The target is a PIN domain-containing protein, and the binder is a nanobody of 116 residues. The site is formed mostly by helices and adjoining loops, with an acidic patch beside a stretch of accessible backbone.

Target sequence: MRLLLDTHIALWWLGDSPELADEIKDLIDTEPAVYLSAATPWEITVKQSVGKLAGPDDLAERVRDCQLTSLAITAGHGVKAGRLPPLHRDPFDRVLVAQAQTEGLTIVTRDKWIPQYDVPVMHA

Starting nanobody: QLQLVESGGGLVQAGGSLRLSCTASGSALRMGWFRQGPGKEREFVAYIRVDTGSTYYADSVKGRFTISRDNAKNTLYLQMNSLKSEDTAVYYCAAKLLFSGRYAVWGKGTRVTVSS

Modelled complex:
């Protein structure tokens, strides 16, 4: 299974949060193909800069360096994200949907809007 | 720096038992065992949550292997019973630290060979 984590899932996993079920944590720890989008450290730094996310100053770097497979954002991902139906307004999540559709990934998320797109979802 | 040192590997006949040990020089969030057979990718075997003692096993070893930890000695164990030839591998102790992501600290491994 080829997984793409959304930002909240990545943060809960990294910090061993009880918000994330142990079964999901174990899956992320052991699956060979688990991806982290470049959108995630970007979202973290944006939210910290506006006071909407607490944590250490180097949280984005810790997420970047957490031994998941990095997934770069291509121009094709950007075009696809911008053209998604207007079901979900969060630009970071729209990039994740576009990447998952393009790269054939399953998004691990708790978001209620992401599953409404034509994309495989694992509910966390 | 957390360091992990495995011991207890060796040659054993199929159906036999072996106990692996892993001594840790510090604390971790989770400790576990992974293994790598000849020509294969490294695979998960078992782990234990250090704070609760909760354990998890790969399906291939469930019911045959038991992970445990001696907090006083800071030592992780893997009791391997009913060994099969497919259990032949180098077994690695590994530790997951808070904010490290995946298992960040690894021992050098201990070889287990199961003869038929």
């Amino acid at each position: 299974m080829r997984l793409l984590l959304d930002t909240h899932i990545a943060l809960w996993w990294l910090g061993d949060s009880p918000e994330l079920a142990d079964e999901i944590k174990d899956l992320i720890d052991t699956e060979p193909a688990v991806y982290l989008s470049a959108a995630t450290p970007w979202e973290i730094t944006v939210k910290q800069s506006v006071g909407k996310l607490a944590g250490p100053d180097d949280l984005a770097e810790r997420v970047r360096d957490c031994q998941l497979t990095s997934l770069a954002i291509t121009a094709g991902h950007g075009v696809k994200a911008g053209r998604l139906p207007p079901l979900h307004r969060d630009p970071f999540d729209r990039v994740l949907v576009a990447q998952a559709q393009t790269e054939g990934l399953t998004i691990v998320t708790r978001d209620k809007w992401i599953p409404q797109y034509d994309v495989p979802v694992m509910h966390a | 720096q957390l360091q992990l040192v495995e011991s207890g590997g060796g040659l054993v006949q199929a159906g036999g038992s072996l106990r692996l040990s892993c001594t840790a020089s510090g604390s971790a969030l989770r400790m576990g065992w992974f293994r790598q057979g000849p020509g294969k990718e490294r695979e998960f075997v078992a782990y234990i949550r250090v704070d609760t003692g909760s354990t998890y096993y790969a399906d291939s070893v469930k019911g045959r292997f038991t992970i445990s930890r001696d907090n006083a000695k800071n030592t992780l164990y893997l009791q391997m019973n009913s060994l099969k030839s497919e259990d032949t591998a180098v077994y690695y102790c590994a530790a997951k630290l808070l904010f490290s992501g995946r298992y960040a600290v690894w021992g050098k491994g201990t070889r287990v060979t199961v003869s038929s």

Numbering is sequential along each chain and follows no antibody scheme. Nothing here is measured: the structures are predicted, and each effect on binding is a computational judgment of the modelled interface.

At the start, the binder's Arg30, Arg49 and Lys96 form salt bridges with the acidic patch, made up of target Asp16, Asp22, Asp26 and Asp29. The binder's CDR3 loop, from Leu98 to Arg102, lies against the target segments Trp13 to Gly15 and Cys66 to Leu68.

The first variant, R49K, is predicted to improve binding. In the binder's framework, Arg49 pairs with target Asp16 and Asp22 but sits near the positive charge of target Lys25. Lysine keeps only the Asp22 bridge and avoids that neighbor. Elsewhere, target Asp29 loses its bridge to binder Arg30 and gains contact with binder Arg102. Reduced repulsion may outweigh the lost bridges. R49K is carried forward.

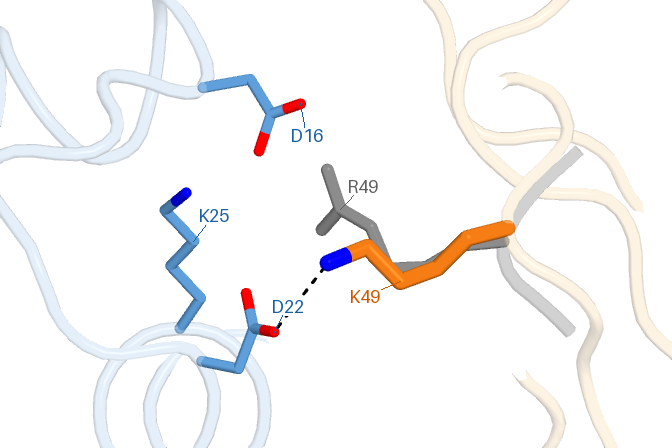
R49K beside target Asp16, Asp22 and Lys25, with the old side chain in gray, the new one in orange and target residues in blue. Here and below, any dashes link polar atoms that lie close in one sampled model; a bond that most other predictions lack is treated as absent in the text.

With K96H, the modelled interface deteriorates sharply. Lys96, at the base of CDR3, rests against target Asp29 and forms a salt bridge with it. Histidine is shorter and mostly uncharged, so it probably cannot maintain that pairing, although the variant has no reliable binding pose to inspect.

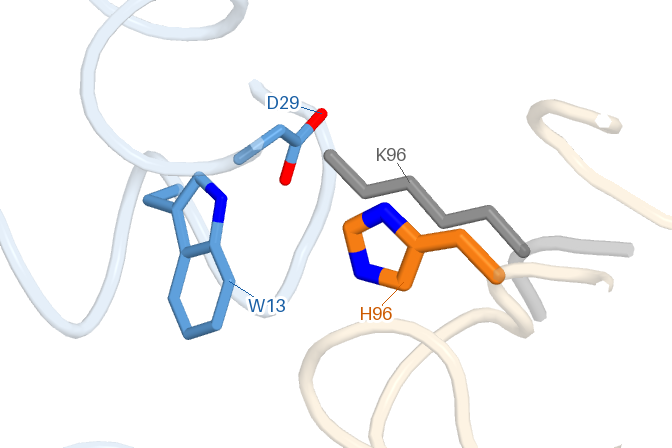
K96H with target Trp13 and Asp29.

G101K scores far below the best design so far. The binder's Gly101 only grazes target Trp13, Leu14, Asp29 and Cys66, and with lysine there the nanobody cannot be placed confidently. The light contact may mark a spot where the loop passes too close to the target to fit a side chain.

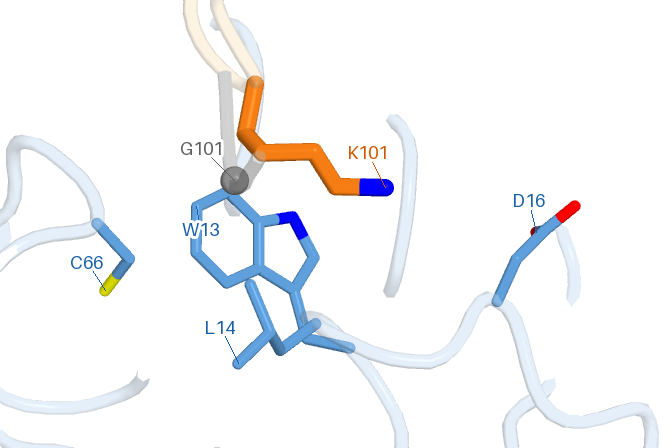
G101K among target Trp13, Leu14, Asp16 and Cys66.

A104V is predicted to be strongly deleterious. Binder Ala104 makes only marginal contact with target Gln67, and the valine variant yields no dependable pose. The contacts do not explain so large an effect; a branched side chain might disturb the shape of CDR3.

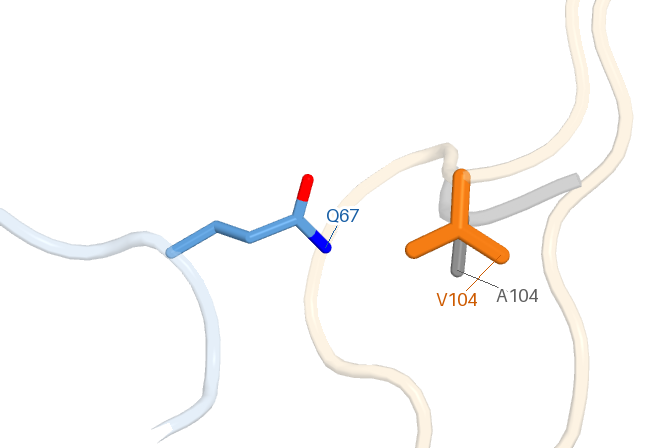
A104V near target Gln67.

For G101F, the predicted effect is large and negative. A bulky ring replaces the glycine next to target Trp13 and Leu14, and the pose becomes uncertain. Those hydrophobic neighbors might seem to suit phenylalanine, but space or backbone flexibility appears to matter more.

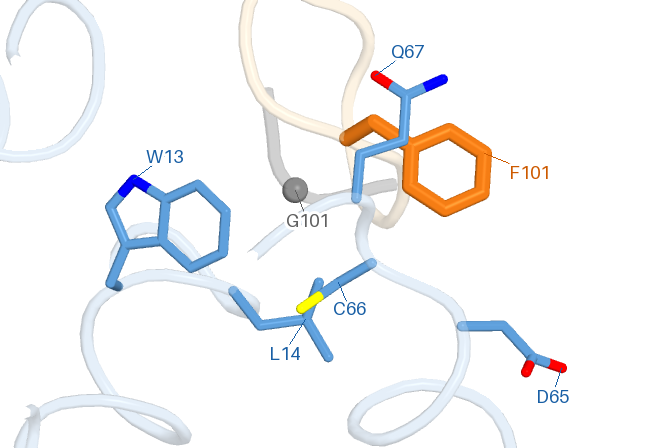
G101F with target Trp13, Leu14, Asp65, Cys66 and Gln67.

A104L is predicted to impair binding. Like alanine, leucine just brushes target Gln67, while binder Arg102 loses its packing against target Asp29. The penalty is milder than with valine, perhaps because leucine branches farther from the backbone. Ala104 stays.

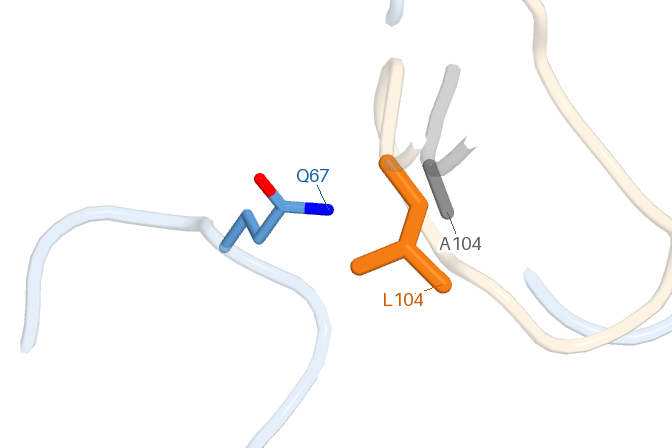
A104L beside target Gln67.

With Y103F, the modelled interface improves. Either ring has little contact with target Asp29 and Gln67, and the differences appear elsewhere. Binder Arg30 bridges to target Asp29 in place of Asp22, binder Lys49 adds a bridge to target Asp26, and binder Tyr47 settles against target Thr30. Packing is lost between binder Phe99 and target Arg62, and between binder Arg102 and target Asp29. Removing the hydroxyl may help indirectly, by adjusting how the nanobody sits. The best design so far is now R49K+Y103F.

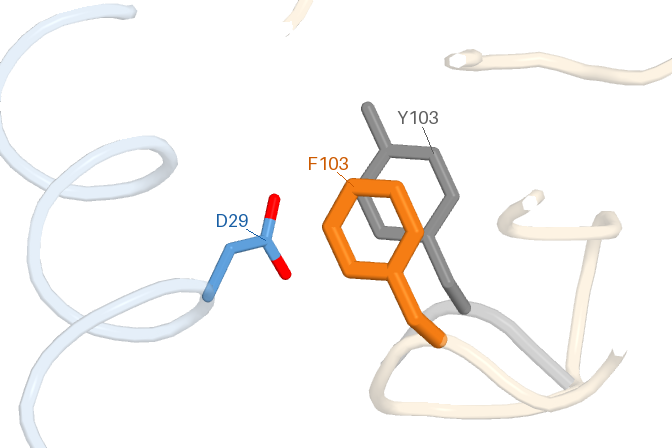
Y103F near target Asp29.

K96R scores below that design. Arginine retains the salt bridge to target Asp29 and adds a hydrogen bond to the backbone of target Trp13, but gives up lysine's packing on Asp29. Charge alone seems insufficient here, and the slimmer lysine, which is kept, may simply fit better.

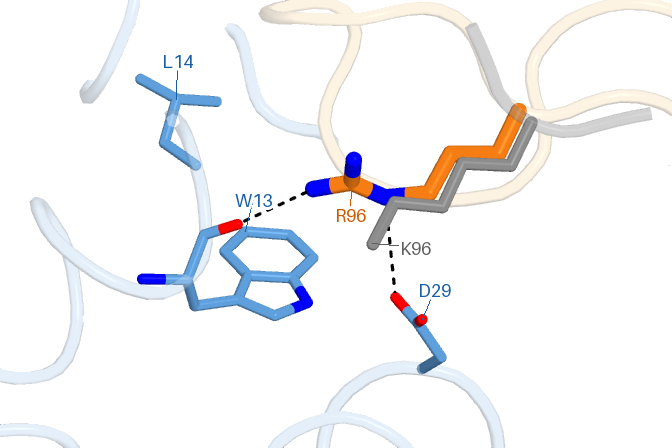
K96R with target Trp13, Leu14 and Asp29.

G101E is predicted to impair binding severely. Where glycine skims target Trp13, Leu14, Asp29, Cys66 and Gln67, glutamate leaves no trustworthy pose. Since both charges fare badly at this position, crowding is a likelier cause than electrostatics.

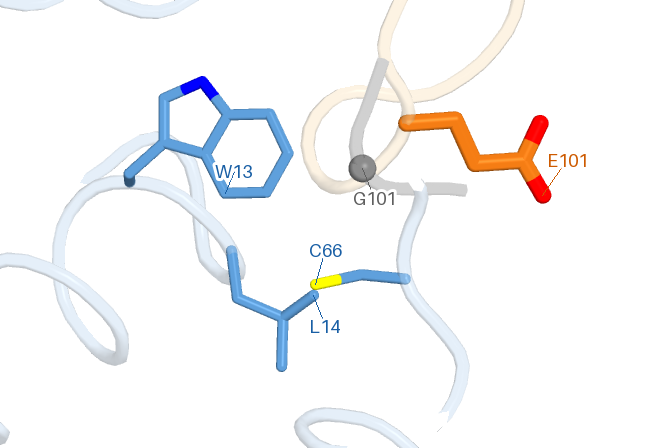
G101E beside target Trp13, Leu14 and Cys66.

R30K is predicted to be beneficial. In CDR1, Arg30 forms salt bridges with target Asp16 and Asp29, whereas lysine pairs with Asp26 and Asp29. These two aspartates lie about one helical turn apart, and a compact amino group may sit well between them. R30K joins R49K+Y103F in the best design so far.

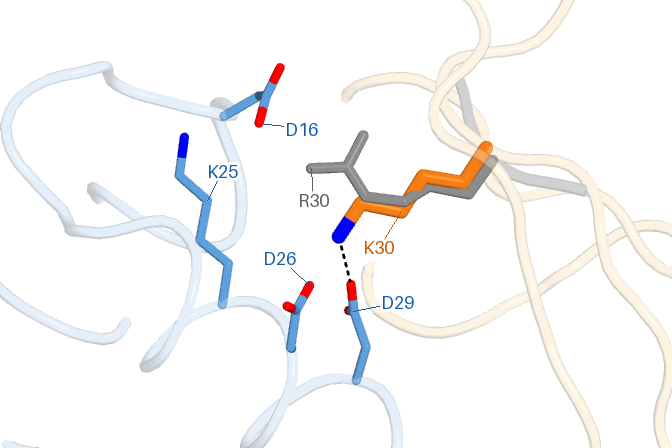
R30K among target Asp16, Lys25, Asp26 and Asp29.

The modelled interface deteriorates greatly with G101T. Glycine's glancing contacts with target Trp13, Leu14, Asp29 and Cys66 give way to an unresolved pose. Even a fairly small, uncharged side chain seems to be too much for this point in the loop.

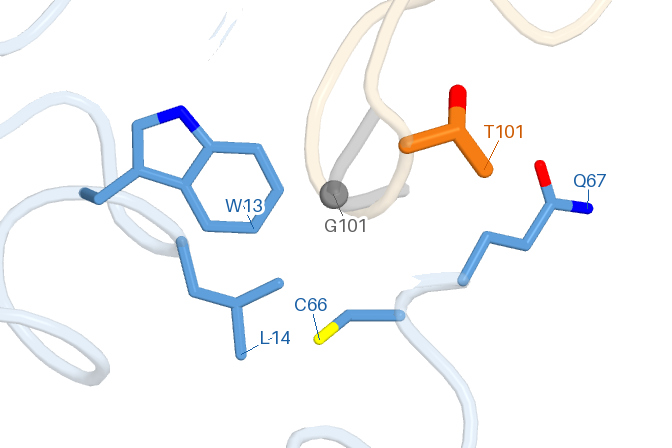
G101T with target Trp13, Leu14, Cys66 and Gln67.

K49Y is predicted to be roughly neutral. Lysine's salt bridges to target Asp22 and Asp26 are replaced by tyrosine packing against Asp22 and hydrogen bonding to Asp26. The exchange appears about even, suggesting that this position does not require a charge. Lys49 is retained.

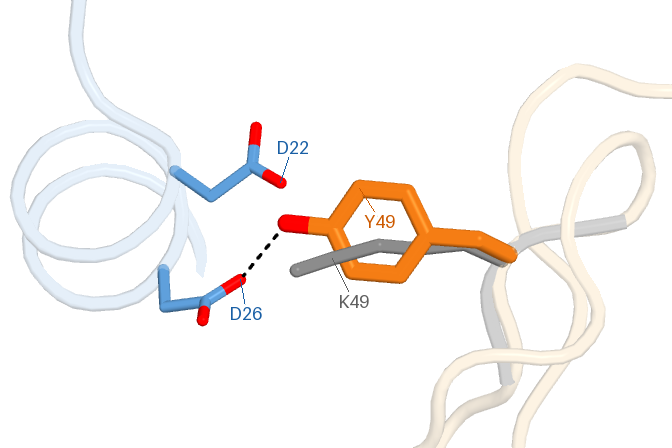
K49Y beside target Asp22 and Asp26.

R102I+F103Y scores far below the best design so far. Binder Arg102 packs against target Trp13, Gln67 and Leu68, hydrogen bonds to the backbone of target Ile28 and Glu31, and makes backbone hydrogen bonds with target Cys66 and Gln67. Binder Phe103 by now also has a backbone hydrogen bond with Gln67. The double variant cannot be positioned reliably. Isoleucine has no side-chain hydrogen bond donor, which plausibly costs much, but F103Y also reverses a favorable mutation, so their shares cannot be separated.

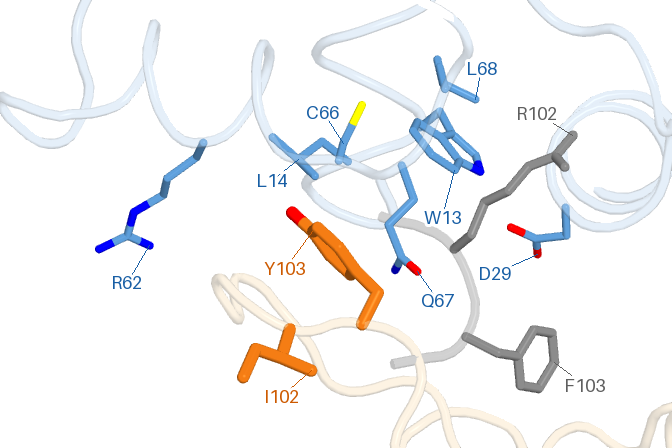
R102I+F103Y laid onto the earlier design's pose, with target Trp13, Leu14, Asp29, Arg62 and Cys66 to Leu68.

The predicted effect of K49R+R102K is positive. Back at position 49, arginine trades the bridges to target Asp22 and Asp26 for one to Asp16, and again lies near target Lys25. Lys102 preserves the hydrogen bonds of Arg102 and its packing on target Trp13 and Gln67, losing only the Leu68 contact. The earlier preference for Lys49 hints that R102K supplies the gain, but the background has changed and neither mutation is tested alone here. Both are carried forward.

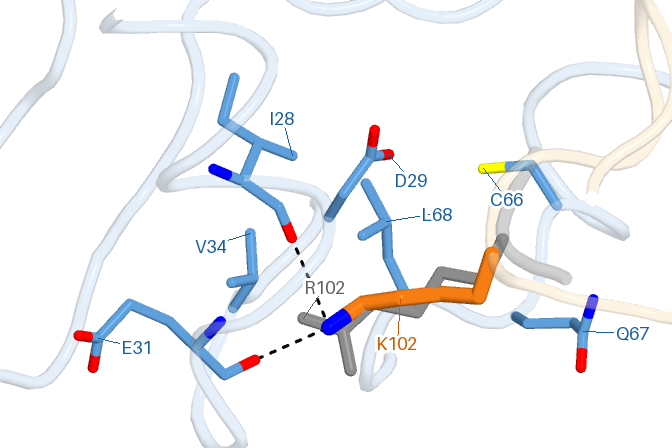
R102K with target Ile28, Asp29, Glu31, Val34 and Cys66 to Leu68.

F99G scores about level with this new best design. Removing the ring ends its packing against target Leu14 and Gly15, while the bond between its backbone and that of Leu14 survives. The main chain thus seems to matter more than the side chain. Phe99 stays.

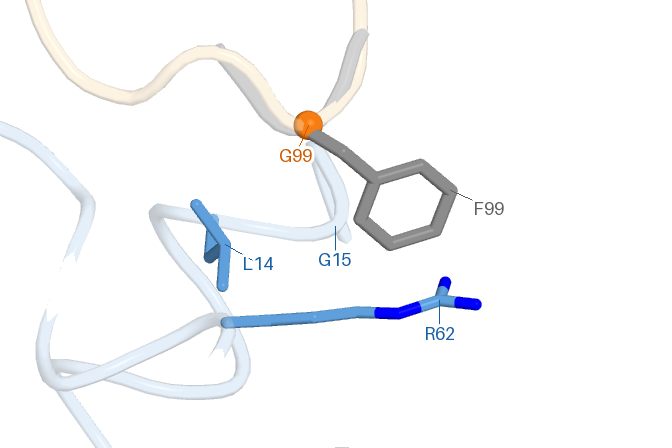
F99G near target Leu14, Gly15 and Arg62.

G101D is predicted to be highly deleterious. Glycine still lightly touches target Trp13, Leu14, Asp29 and Cys66, and aspartate gives no credible pose. As with the other replacements here, lack of room or a backbone shape peculiar to glycine could be responsible.

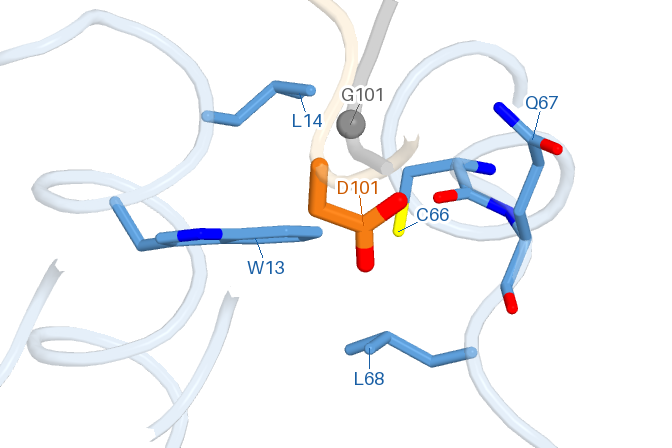
G101D laid onto the earlier design's pose, with target Trp13, Leu14 and Cys66 to Leu68.

The best design overall is R30K+R102K+Y103F, with position 49 back at its original arginine. It scores far above the start, and its interface is predicted with confidence.

Final nanobody: QLQLVESGGGLVQAGGSLRLSCTASGSALKMGWFRQGPGKEREFVAYIRVDTGSTYYADSVKGRFTISRDNAKNTLYLQMNSLKSEDTAVYYCAAKLLFSGKFAVWGKGTRVTVSS

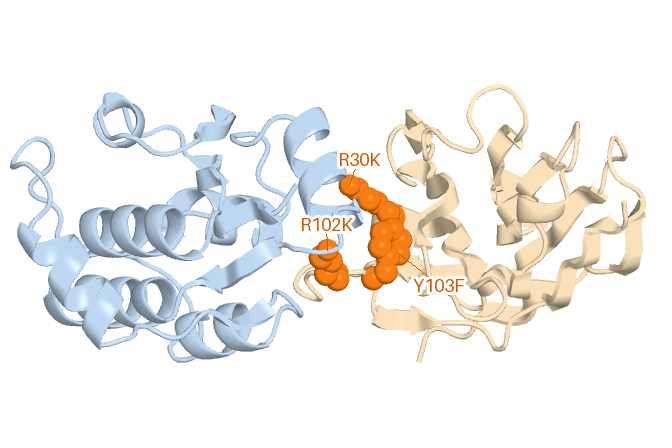
The whole final complex, with the target in pale blue, the binder in pale orange and side chains that differ from the start as orange spheres.

Against this target, the predictions favor a binder that meets the acidic helix with lysines: Lys30 for target Asp26 and Asp29, and Lys96 for Asp29. Arginine does less well at both, and histidine at 96 does far worse. Binder position 102 appears to want a long, positive hydrogen bond donor that reaches the backbone of target Ile28 and Glu31, while the CDR3 main chain bonds to target Leu14, Cys66 and Gln67. Phenylalanine is preferred to tyrosine at binder position 103. Positions 49 and 99 are more forgiving, accepting tyrosine and glycine respectively. The changes to avoid are replacing the binder's Gly101, enlarging Ala104 and, probably, putting a nonpolar side chain at 102. Gly101 and Ala104 hardly contact the target, yet every larger residue tried in their place is predicted to weaken binding.